# A minibinder against a nuclear transport factor 2 family protein

The starting design is an 83-residue helical minibinder, modelled against a nuclear transport factor 2 family protein from Mycobacteriales.

Starting design: PTLIQLMIARGREILERFDGMDKKERRENVLAFAKAYIEVHKGGDQDFIDEVEYAVLNGSDEDVREVARIFLKLAEFKDKMAQ

Target: MSKFLEMFRNATLDGDAKSMREALDPDVVLMSPLSGRLVFHGRSDLSILLPAAYAALSGLRWTREIGAGNERVLLAEATIGRWHLTEALVVELSDDGRIRKLVPHIRPWLALNALAVRLLPTMARHPGLFARAGSSPD

The binder lays helix 4 along the target, from R82 and W83 past L110, N113 and V117 to F130. Binder residues I38, K42, F48, E51 and F71 gather around target W109. Throughout, residues cited with numbers of 82 or above are the target's, and the rest are the binder's.

Structures and outcomes alike come from computation, not from measurement. Each variant is made from, and compared with, the best design so far: the incumbent.

## 1. I70A

Would I70A hurt binding?

Yes, it is predicted to hurt badly. I70, on helix 4, nestles among W83, L110, N113 and A114. With alanine the binder cannot be placed reliably, probably because a methyl group leaves this largely nonpolar space unfilled.

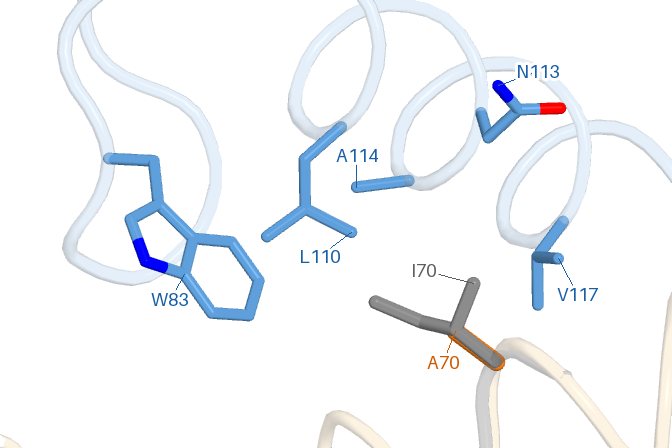
I70A overlaid on the earlier pose, with the old side chain gray, the new one orange and target W83, L110, N113, A114 and V117 blue. Throughout, dashed lines are the polar contacts of just the one model drawn; the text follows the consensus of the predictions, so the two can differ.

## 2. E51T/L74M/F77G

What is the consequence of E51T/L74M/F77G?

Greatly reduced predicted binding. In the incumbent, E51 on helix 3 hydrogen-bonds to the L110 backbone, L74 meets N113 and V117, and F77 covers L120 and F130. The variant has no dependable placement, and no single substitution can be blamed.

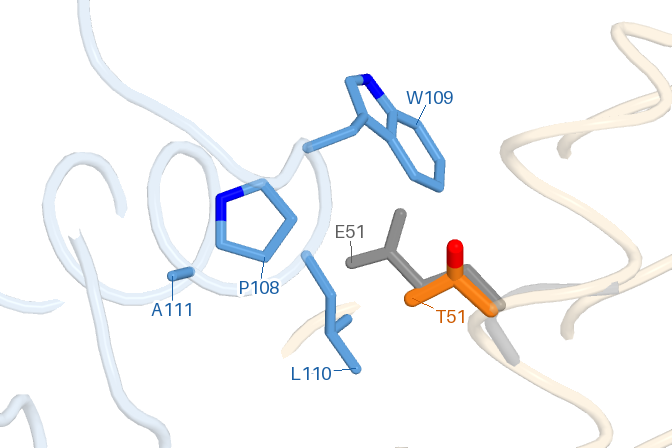
E51T overlaid on the earlier pose, beside target P108, W109, L110 and A111.

## 3. E66D

Up, down or flat: where does E66D send binding?

Sharply up, in the prediction. On helix 4, glutamate lay against W83 and formed a salt bridge with R118. Aspartate instead hydrogen-bonds to W83, which A55 now touches too. The shorter side chain may let the binder settle around this tryptophan. E66D is carried forward.

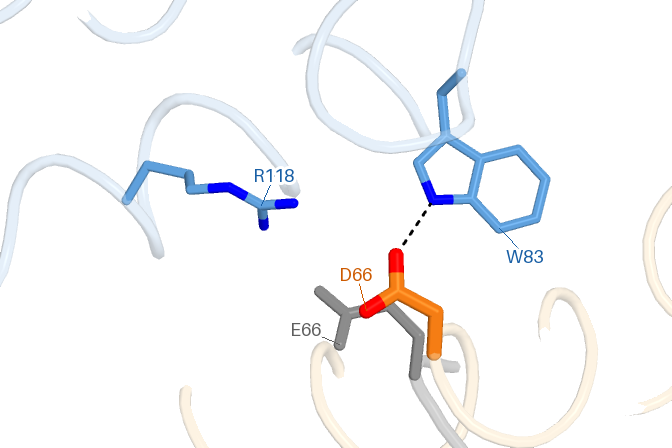
E66D with target W83 and R118.

## 4. N29A

What does N29A do to affinity?

It lowers predicted affinity. Neither side chain at this helix 2 position makes lasting contact with the target, so the contacts leave the loss unexplained.

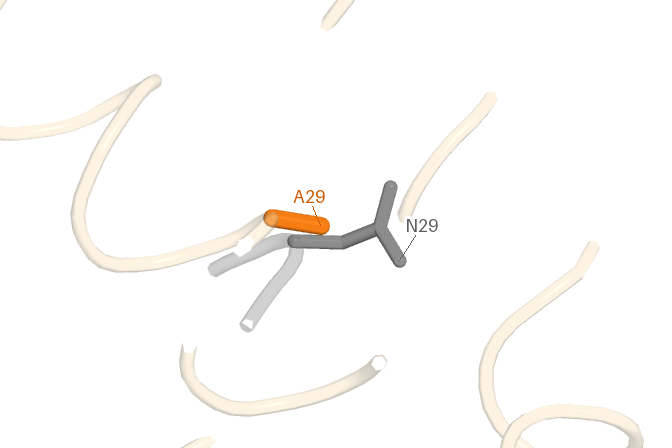
N29A, with no target residue near enough to draw.

## 5. R69M

Would R69M weaken the binder's hold?

Yes, it is expected to. R69, on helix 4, sits near the similarly positive R118, while methionine makes no stable target contact. Removing a repulsion would ordinarily help, so these contacts do not account for the result.

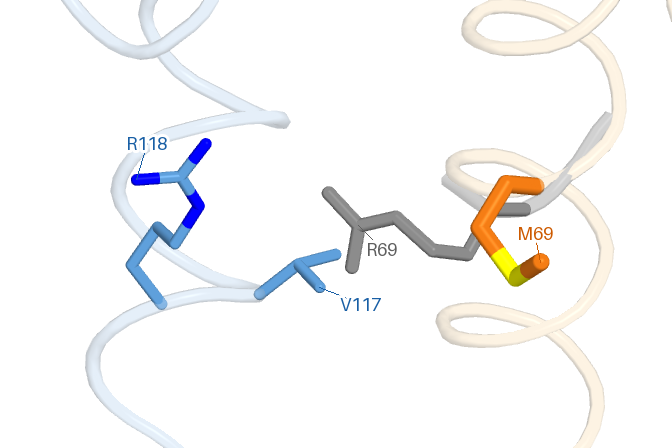
R69M with target V117 and R118.

## 6. F71H

How is the effect of F71H best summarised?

Essentially unaltered predicted binding. F71, on helix 4, touches W109 and L110. Histidine keeps only W109, and I70 also loses L110. A smaller ring seems adequate here, but the incumbent keeps phenylalanine.

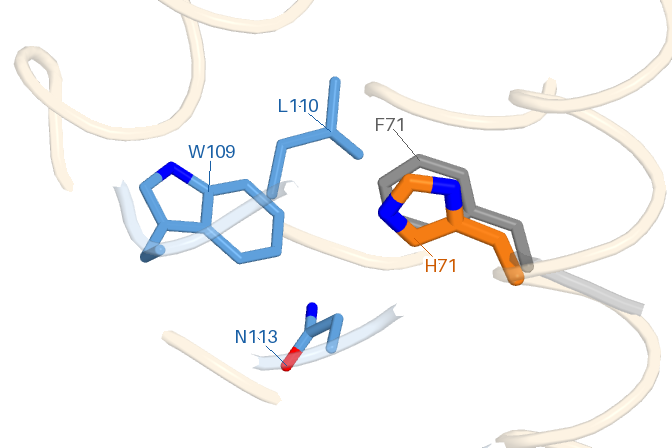
F71H with target W109, L110 and N113.

## 7. E51D

Does binding go up, go down or stay flat with E51D?

It is predicted to go far down. E51 lies against P108, W109 and L110, hydrogen-bonding to the backbones of W109 and L110. Aspartate keeps only the P108 contact and the L110 bond, and F71 loses L110. The charge is unchanged, so glutamate's reach probably matters.

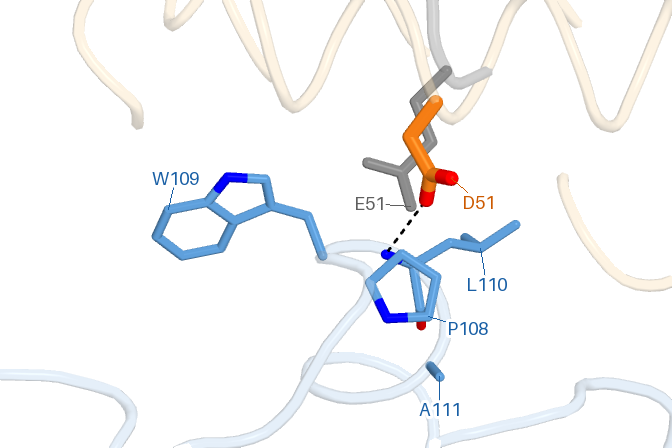
E51D with target P108, W109, L110 and A111.

## 8. E62M

How does E62M change affinity?

It lowers computed affinity greatly. E62, on helix 4, only grazes R82, whereas methionine rests against it, and R69 is no longer near R118. Neither change explains the loss, but added contact evidently guarantees nothing.

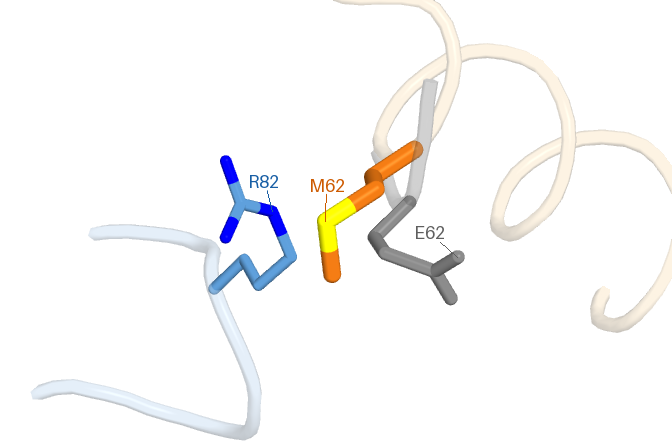
E62M with target R82.

## 9. M81Y

Would M81Y hurt binding?

Yes, according to the prediction. Near the end of helix 4, both methionine and tyrosine lean on F130. The contacts show no cause, though a flexible chain may fit better than a rigid ring.

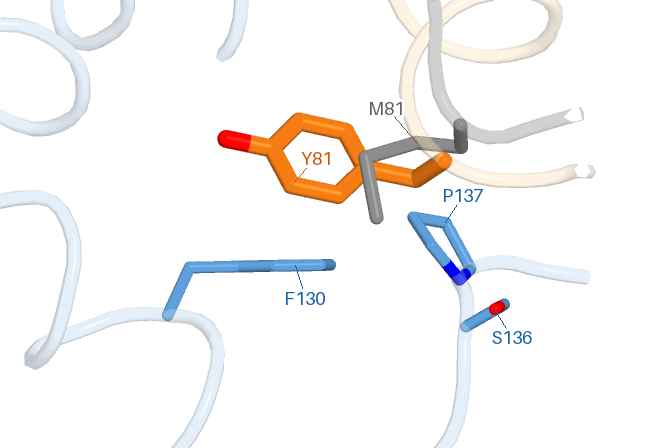
M81Y with target F130, S136 and P137.

## 10. K42R/F48I/F77Y

What follows from K42R/F48I/F77Y?

Much weaker modelled binding. Positions 42 and 48 still touch W109, while Y77 keeps F130 but loses L120. I38 also leaves W109, I70 leaves N113, and R69 parts from R118. Packing seems to loosen widely, though each substitution's share is unknown.

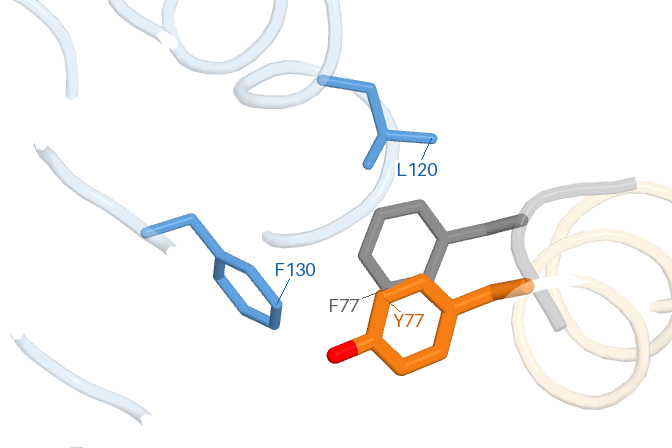
F77Y with target L120 and F130.

## 11. F48W

Up, down or flat for F48W?

Far down, by prediction. F48, on helix 3, rests against W109, and with tryptophan no trustworthy arrangement of the complex emerges. The larger double ring may crowd the site.

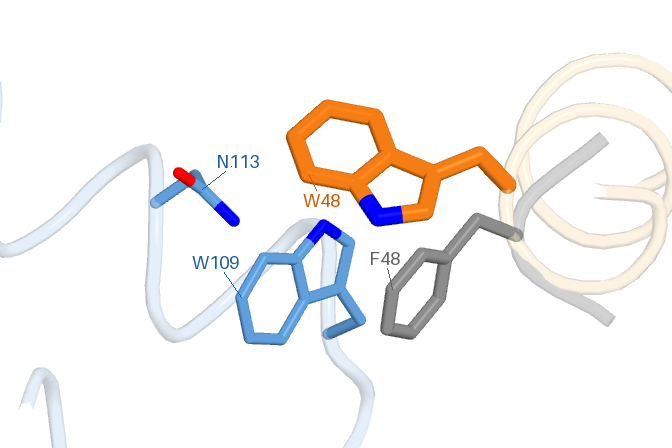
F48W with target W109 and N113.

## 12. I70F

What does I70F do to affinity?

It lowers expected affinity steeply. Isoleucine fits among W83, L110, N113 and A114, whereas phenylalanine leaves the binder's position uncertain. Together with I70A, this suggests a space selective for size and shape.

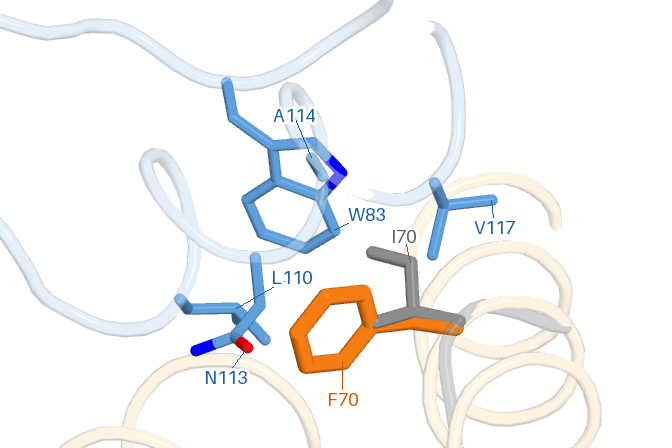
I70F overlaid on the earlier pose, among target W83, L110, N113, A114 and V117.

## 13. F48K

Would F48K weaken the binder's hold?

No, it is predicted to help. Lysine touches W109 just as phenylalanine did. Its slender chain may lie along the ring without crowding, and a positive charge can interact favorably with an aromatic face. F48K joins E66D in the incumbent.

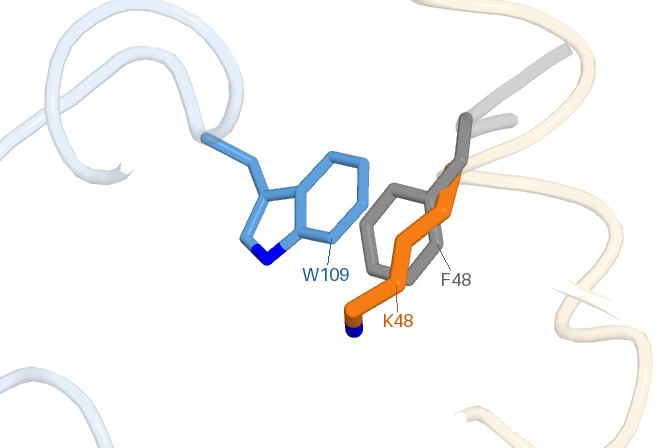
F48K with target W109.

## 14. I8V/K42E/A75L

What is the consequence of I8V/K42E/A75L?

Enhanced predicted binding. Loop position 42 stays against W109, while positions 8 (helix 1) and 75 (helix 4) have no persistent target contact before or after. E42 might complement K48's charge, or the other substitutions might steady the fold, but none is isolated. All three are carried forward.

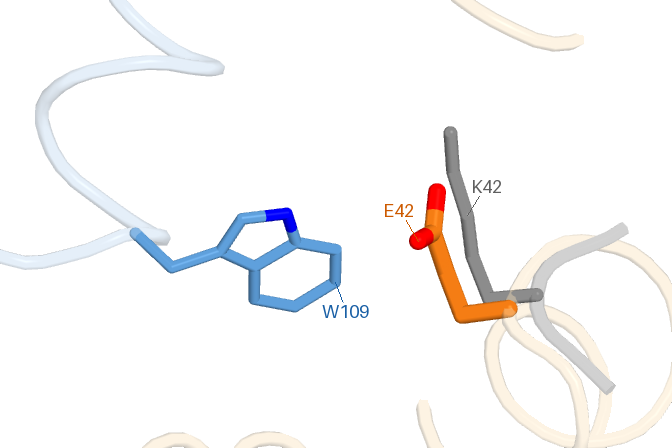
K42E with target W109.

## 15. L74F

Is binding up, down or flat with L74F?

Sharply down, as modelled. Phenylalanine keeps leucine's contacts with N113 and V117 and adds A116, while F77 gains M123. These gains do not explain the drop, although the extra bulk could disturb how helix 4 sits.

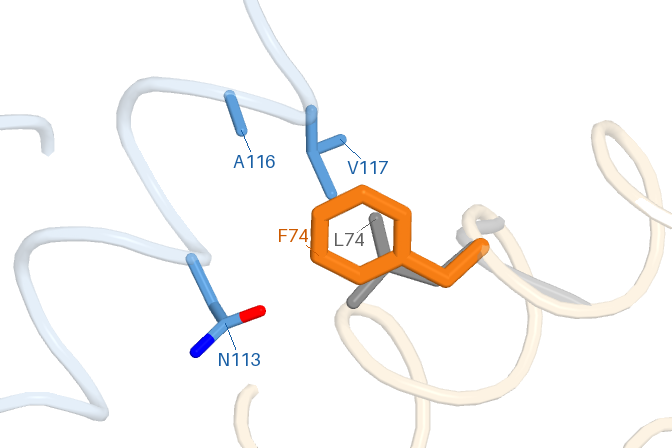
L74F with target N113, A116 and V117.

## 16. V67L/I70L/F71W

How does V67L/I70L/F71W change affinity?

It lowers predicted affinity. Position 67 trades W83 for L110, position 70 trades W83 and A114 for V117, and position 71 keeps its partners. L74 gains A116 and F77 gains M123, but A55 and D63 leave W83, and S60 loses its hydrogen bond to R82. Together, the substitutions seem to draw the binder away from W83.

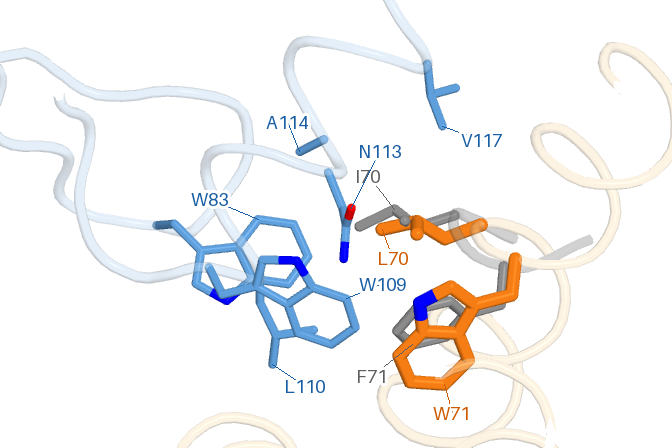
I70L and F71W with target W83, W109, L110, N113, A114 and V117.

## 17. E51F/I70W/M81F

Would E51F/I70W/M81F hurt binding?

Yes, severely, in the prediction. F51 loses the backbone hydrogen bonds and the W109 contact, W70 exchanges N113 for L110 and V117, and F81 only brushes F130. Contacts around R82 rearrange, A55 leaves W83, and F77 gains M123. The lost backbone bonds are a plausible cause, but the substitutions cannot be separated.

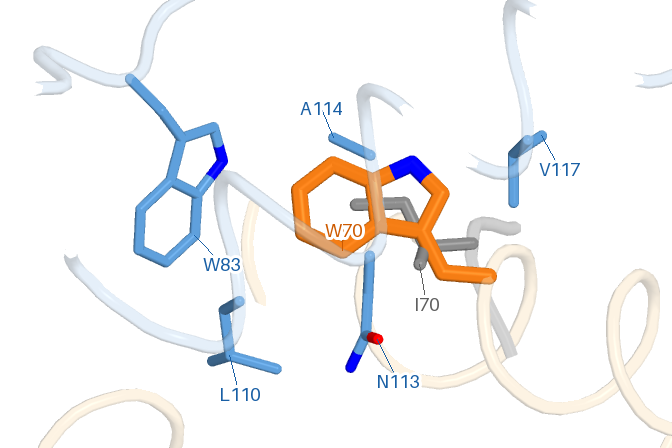
I70W with target W83, L110, N113, A114 and V117.

## What this target wants

The best design is variant 14, which carries I8V/K42E/F48K/E66D/A75L. Its interface is confidently modelled, and it is predicted to bind far better than the start.

Final design: PTLIQLMVARGREILERFDGMDKKERRENVLAFAKAYIEVHEGGDQDKIDEVEYAVLNGSDEDVRDVARIFLKLLEFKDKMAQ

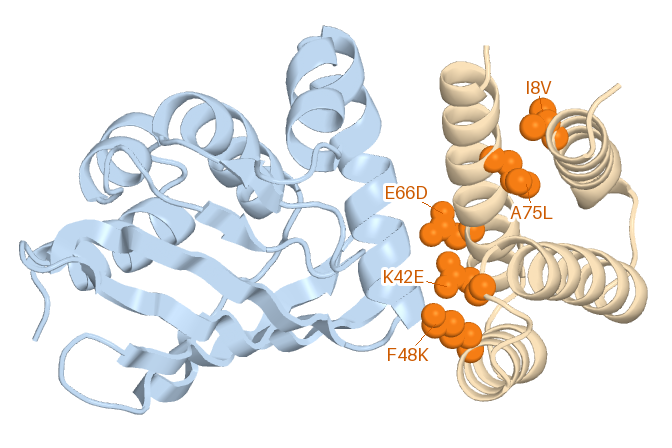
The final complex, with the target pale blue, the binder pale orange and side chains that differ from the start as orange spheres.

Around target W83 and R82, the predictions favor a short hydrogen-bonding aspartate at 66 and isoleucine at 70. A55 and V67 add compact nonpolar packing against W83, while S60 and D63 give R82 polar partners.

Around target W109, they favor glutamate at 51, long enough to reach the backbone of both W109 and L110, and lysine over an aromatic ring at 48. Y37, I38, E42 and F71 complete this site. Histidine is tolerated at 71, and E42 is supported only as part of a combination.

Toward target V117 and F130, they favor keeping the nonpolar L74, F77 and M81, although position 77 is never varied alone.

The predictions argue against shortening 51 or 70, and against bulkier aromatics at 48, 70, 74 or 81, even where these add contacts. They also favor retaining N29, E62 and R69, for reasons the contacts do not reveal.